Engineer: The target is a thiamine-binding protein domain-containing protein from a viral metagenome, possibly just one domain of it.

Target sequence: MYSILLAVKRPNVVDHDNVEKYDKLCRILEGLSRQNKSIRLFSESTILLPLDSGLQALADVVNAIGRLPYTYAIVTKEIQWHEATNKV

Starting minibinder: NEEEEEEIEEEIIELIVELIELLQVISAYSKYKRHRILRAELVAGFSKIFRAAAKGEITEKELAKEKKAVVKAIKKELKKAIKAVKENGGDDN

Predicted structure:
């Protein structure tokens, strides 16, 4: 199964227009993860999108990103998630 | 065999890169009325390829053929969208 792990860089706080676009994007990402349980949202702006069931969501994300800088990784195997919680 | 599986994976990785590039281009023309149609066509075409690859039901030759066909069809529709904007006043400077 192929997936995209995509991360959007938070813009500099002085770039007010980009901060506004970023905040709007984060709300869109949250909505996508609520609508589709195969989509995983990590932090406010890092999202895992399976390509066999989440390709429309990828299209929505790229459209919402616009000109904001981002990076992505292509994941070729299913990810095994482990929680690393400190006892304190 | 492992060599063919590696070549298929490489083709899939290249296809994903092309997909994201096409999505970026379509996104730049988001003011066009047909923008959503272009995205839907791209999603439909690539989804078929990714589903077949996930099931192991596609050969390297079939993948290359389908990749070429989907990419060609989307670029043709994108060209129409750009022309329509120039002719119908949907200018996007």
């Amino acid at each position: 199964m192929y997936s995209i792990l995509l991360a959007v860089k938070r813009p500099n706080v002085v770039d007010h227009d980009n901060v506004e676009k970023y905040d709007k994007l984060c709300r869109i990402l949250e909505g996508l993860s609520r609508q589709n349980k195969s989509i995983r949202l990590f932090s406010e702006s890092t999202i895992l999108l399976p390509l066999d069931s989440g390709l429309q969501a990828l299209a929505d994300v790229v459209n919402a990103i616009g000109r904001l800088p981002y990076t992505y990784a292509i994941v070729t195997k299913e990810i095994q998630w482990h929680e690393a919680t400190n006892k304190v | 065999n492992e060599e063919e599986e590696e070549e298929i994976e490489e083709e899939i990785i290249e296809l994903i890169v092309e997909l994201i590039e096409l999505l970026q281009v379509i996104s730049a023309y988001s003011k066009y009325k047909r923008h959503r149609i272009l995205r839907a066509e791209l999603v439909a075409g690539f989804s078929k390829i990714f589903r077949a690859a996930a099931k192991g039901e596609i050969t390297e030759k079939e993948l290359a053929k389908e990749k070429k066909a989907v990419v060609k069809a989307i670029k043709k529709e994108l060209k129409k969208a750009i022309k329509a904007v120039k002719e119908n006043g949907g200018d996007d400077n």

Analyst: Every structure and outcome here is a computer prediction, with nothing measured in a lab.

Engineer: Is the starting binder, our first template, improved by I16L/V17L/S27D?

Analyst: It appears not; predicted binding is similar. On the binder's first helix, L16 trades target Y2 for Y72, L17 also meets Y72, and D27 adds a hydrogen bond to target N63. The template stays.

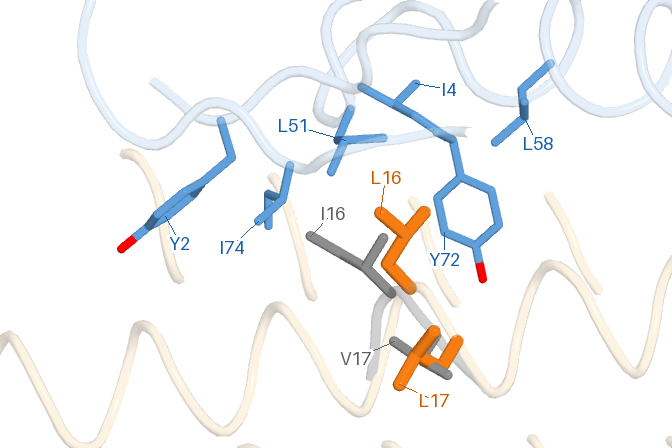
I16L/V17L near target Y2, Y72 and I74, with old side chains gray, new ones orange and target residues blue. Each close-up shows one of several predicted models, with close polar atoms joined by dashes; the text counts only contacts that most of the models share.

Engineer: Does I12L/I20L/L23Y improve affinity?

Analyst: No, predicted affinity drops sharply. Binder L12 still meets target Y2, and L20 adds target I4 and L58. Y23 keeps leucine's contacts with target L58, A59 and V62 and hydrogen-bonds to the L55 backbone. Its hydroxyl may suit that nonpolar patch poorly, but no mutation is isolated.

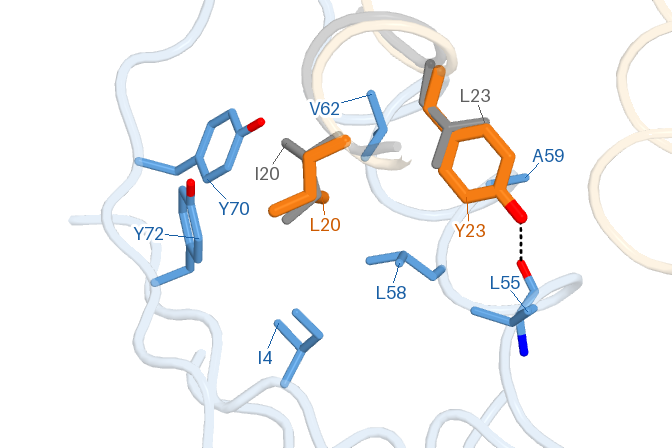
L23Y/I20L with target I4, L55, L58, A59, V62 and Y72.

Engineer: Rank V17I/L19K/R39Y against the template: which binds more strongly?

Analyst: The template, by a large predicted margin. There, binder L19 rests on target L55, and R39, on the second helix, forms a salt bridge with target D60. Placing lysine's charge against a leucine could be costly, but the mutant cannot be placed reliably, so that is conjecture.

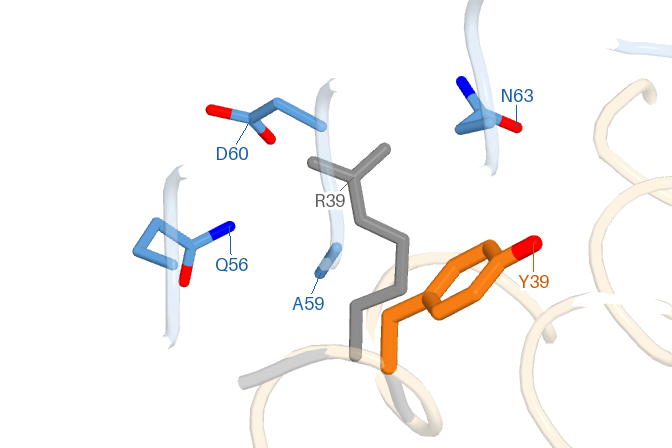
R39Y with target Q56, A59, D60 and N63.

Engineer: Is the binder improved by I13V/F46Y/R51S?

Analyst: Apparently not; the prediction hardly moves. The smaller V13 still reaches target I74, either ring at 46 only grazes target L55, and R51S gives up just a faint contact with target D52.

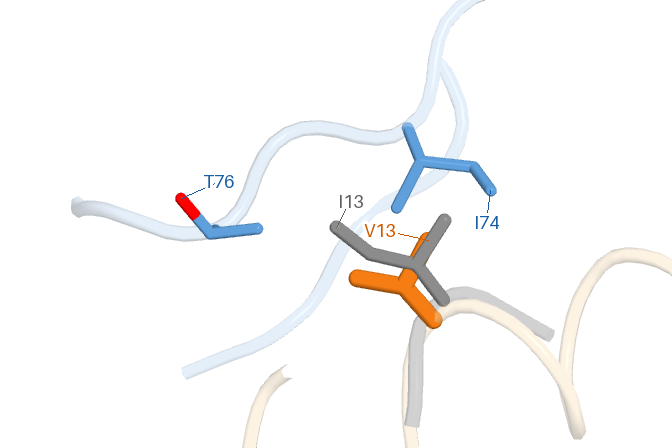
I13V with target I74 and T76.

Engineer: Does E9K alone raise affinity?

Analyst: No, predicted affinity is steady. This first-helix position loses its hydrogen bond to target T76 and lies against target Y2 instead, suggesting that the bond is dispensable.

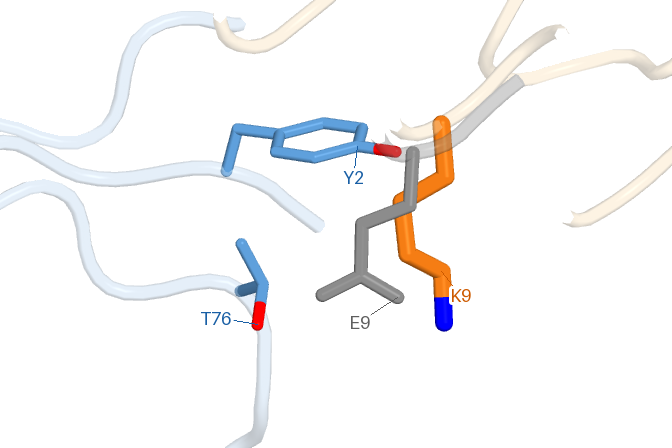
E9K with target Y2 and T76.

Engineer: Which binds more strongly, E9H or the template?

Analyst: Neither; they look equivalent in the model. Histidine still touches target T76 but hydrogen-bonds to target Y2 instead, apparently an even exchange.

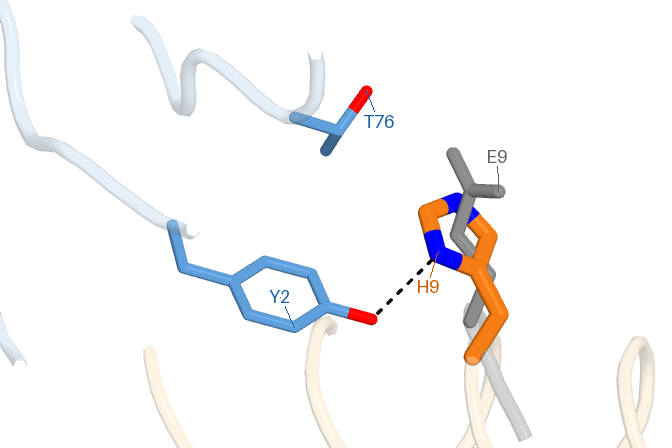
E9H with target Y2 and T76.

Engineer: Is V17Q/Q24G/F46Y an improvement?

Analyst: It appears not; expected binding is about the same. Binder Q17 settles against target I74, while Y46 stays marginal. Glycine at 24 loses the hydrogen bond to target Y70 and most contact with V62. Either those matter little or other changes compensate.

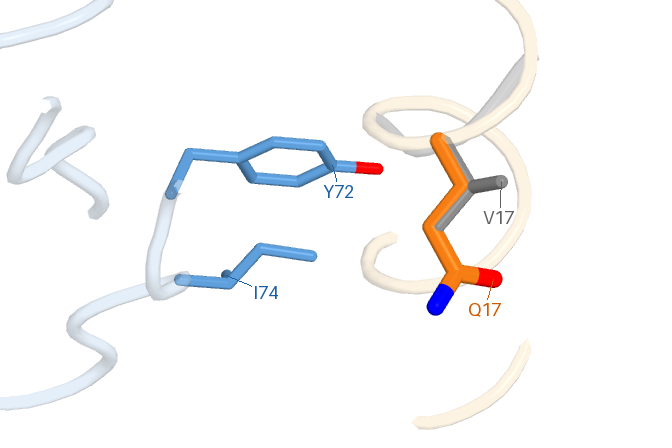
V17Q with target Y72 and I74.

Engineer: Tell me whether I20L/R39F/V43W improves affinity.

Analyst: No, computed affinity holds level. F39 gives up the salt bridge to target D60. Meanwhile, L20 adds target L58, and the larger W43 keeps target L55 and Q56, reaches A59 and hydrogen-bonds to Q56. Gains may offset losses here.

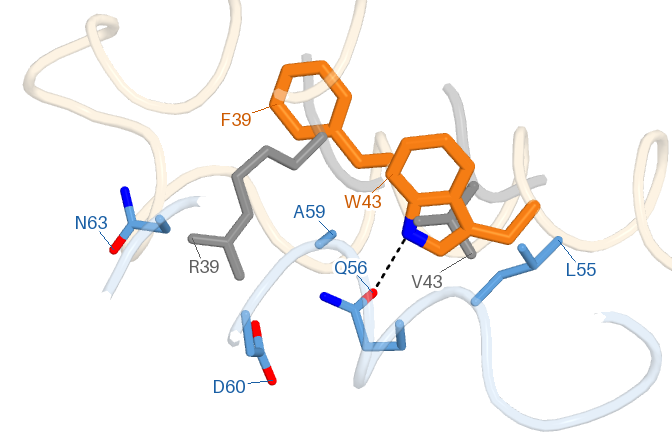
V43W/R39F with target L55, Q56, A59 and D60.

Engineer: How does L23F/H35Y/R39Y rank against the template?

Analyst: They are predicted to bind about equally. F23 adds target L55 to leucine's contacts, Y35 makes no lasting contact, and Y39 replaces the salt bridge with a hydrogen bond to target N63. So a ring can fit at 23. With I20L and R39Y each tolerated in other company, suspicion for the earlier drops leans toward L23Y and L19K, without proof.

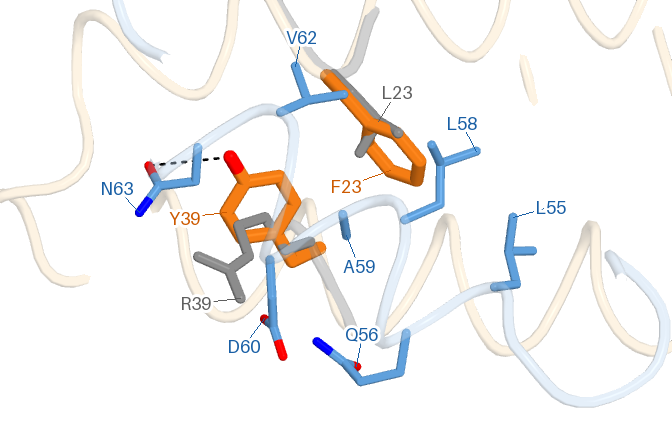
L23F/R39Y with target L55, L58, A59, D60, V62 and N63.

Engineer: Is the binder improved by I13M/I16Y/S27H?

Analyst: It appears not; predicted binding worsens. M13 adds target T76 and H27 hydrogen-bonds to target N63, but Y16 loses target I4, and binder R39 loses its salt bridge. Bulkier side chains may shift the fit, though none can be blamed individually.

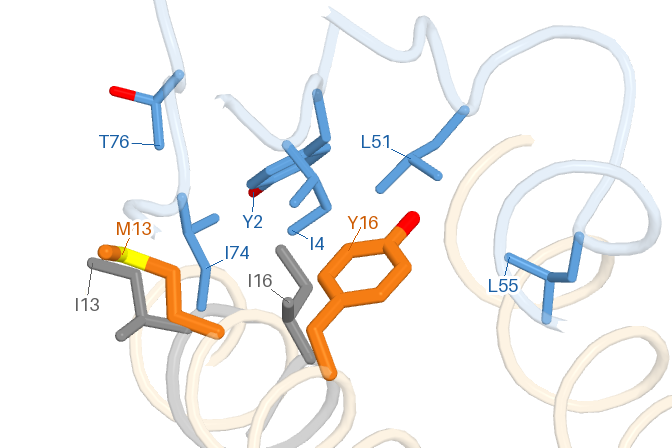
I16Y/I13M with target Y2, I4, L51, I74 and T76.

Engineer: Does S27A/A53L/K80A improve affinity?

Analyst: Yes, predicted affinity improves, and this becomes the template. A27 only brushes target N63, where serine sat closely. Neither L53 on the binder's second helix nor A80 on its third touches the target consistently. Elsewhere, binder I20 gains target I4 and A54 gains target D52, while V43 and F50 lose target L55. These contacts don't clearly explain the gain.

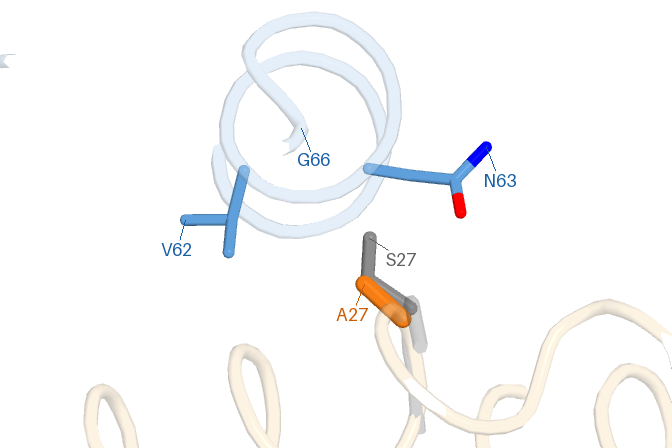
S27A with target V62, N63 and G66.

Engineer: Rank I16L/L23Q/R39E against this new template.

Analyst: They look equivalent in the prediction. L16 loses target Y2 and I4, while Q23 loses target L58 but hydrogen-bonds to N63. E39 puts a negative charge near target D60, yet hydrogen-bonds to Q56 and N63. The new bonds may balance the repulsion and lost packing.

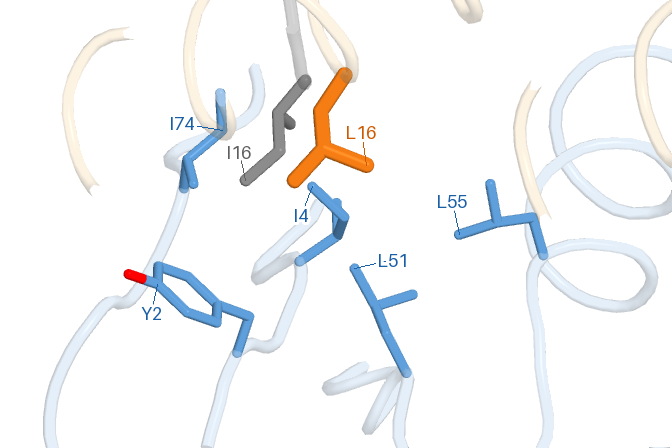
I16L with target Y2, I4, L51 and I74.

Engineer: Does E9N/I20F/F46L make a better binder?

Analyst: Seemingly not; modelled binding is much the same. N9 hydrogen-bonds to target Y2, and L46 still only skims target L55. F20 spreads beyond target I4 and Y72 to L6, L58, V62 and Y70, while binder I16 loses target I4. Broader contact need not bring a benefit.

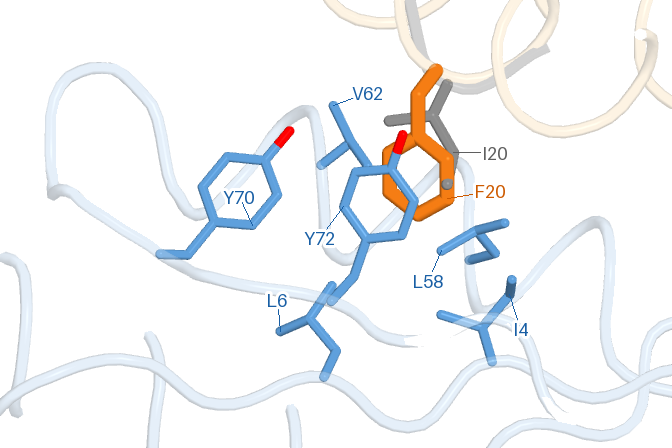
I20F with target I4, L6, L58, V62, Y70 and Y72.

Engineer: Does I12V raise affinity?

Analyst: Yes, predicted affinity rises, making this the template. Valine, one carbon smaller, still sits against target Y2. Binder A27 gains target N63, and I20 loses target I4. The credit belongs to this single mutation. Perhaps the smaller side chain lets the helix settle better, though the contacts leave the reason open.

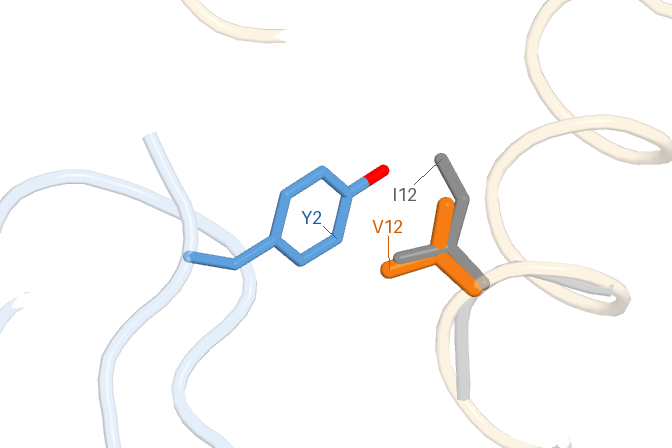
I12V with target Y2.

Engineer: Which binds more strongly, A27S/S30Y/R39S or the template?

Analyst: The template is predicted to be far stronger. Binder S27 and the loop residue Y30 scarcely reach target N63, and S39 loses the salt bridge to target D60. Binder L19, I20 and V43 also lose contacts. Unlike the replacements tolerated at 39, serine may be too short to be useful, but the other mutations could contribute.

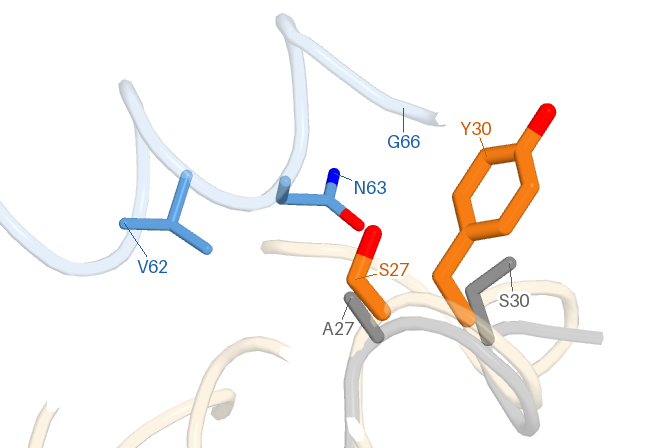
A27S/S30Y with target V62, N63 and G66.

Engineer: Is the binder improved by E9K/V17K/K67Q?

Analyst: It appears so; predicted binding strengthens, and these mutations are kept. K17 lies against target I74, which valine hardly reached, plausibly using the nonpolar stretch of its long side chain. K9 leaves target T76, and Q67 makes no stable target contact. Binder E60 gains a hydrogen bond to target Y2, and R39 gains one to the backbone of target A59. E9K was neutral alone on the starting template, but no mutation is isolated here.

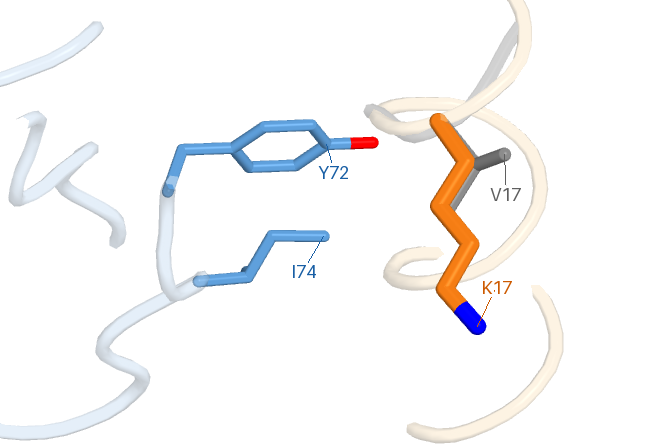
V17K with target Y72 and I74.

Engineer: Which design is best overall?

Analyst: The one carrying E9K/I12V/V17K/S27A/A53L/K67Q/K80A. It is predicted to bind far better than the start, with a confidently modelled interface.

Final sequence: NEEEEEEIKEEVIELIKELIELLQVIAAYSKYKRHRILRAELVAGFSKIFRALAKGEITEKELAKEQKAVVKAIKKELKAAIKAVKENGGDDN

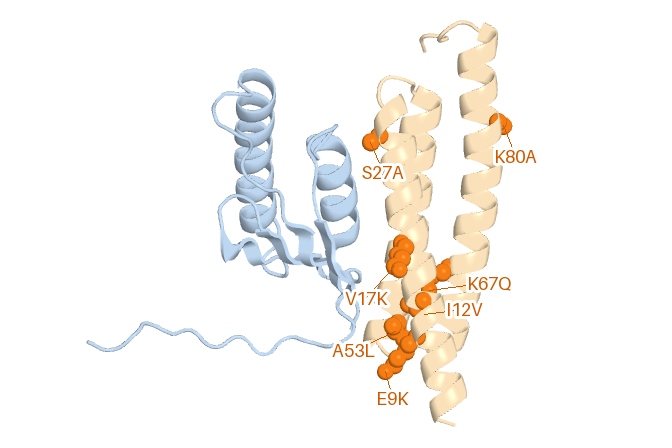
The final complex, with the target pale blue, the binder pale orange and side chains that differ from the start as orange spheres.

Engineer: What does this target want from a binder?

Analyst: The predictions favor a first helix with moderately sized nonpolar side chains. Binder V12, I13, I16 and I20 cover target Y2, I4, L51, Y72 and I74, while L23 meets the target helix at L58, A59 and V62. Valine over isoleucine at 12 is the only isolated gain. Lysine at 17 and alanine at 27 are favored only as parts of combinations.

On the second helix, binder V43, F46, F50 and L53 supply nonpolar contact around target L55, L51 and Y2. Binder R39 pairs with target D60, although some combinations tolerate its replacement. Binder Q24 and E60 offer hydrogen bonds to target Y70 and Y2, and position 9 accepts varied polar residues.

The predictions disfavor the combinations containing tyrosine at 16 or 23, lysine at 19, or serine at 39, though none of these is tested alone. They favor preserving the nonpolar fit over simply adding bulk or hydrogen bonds.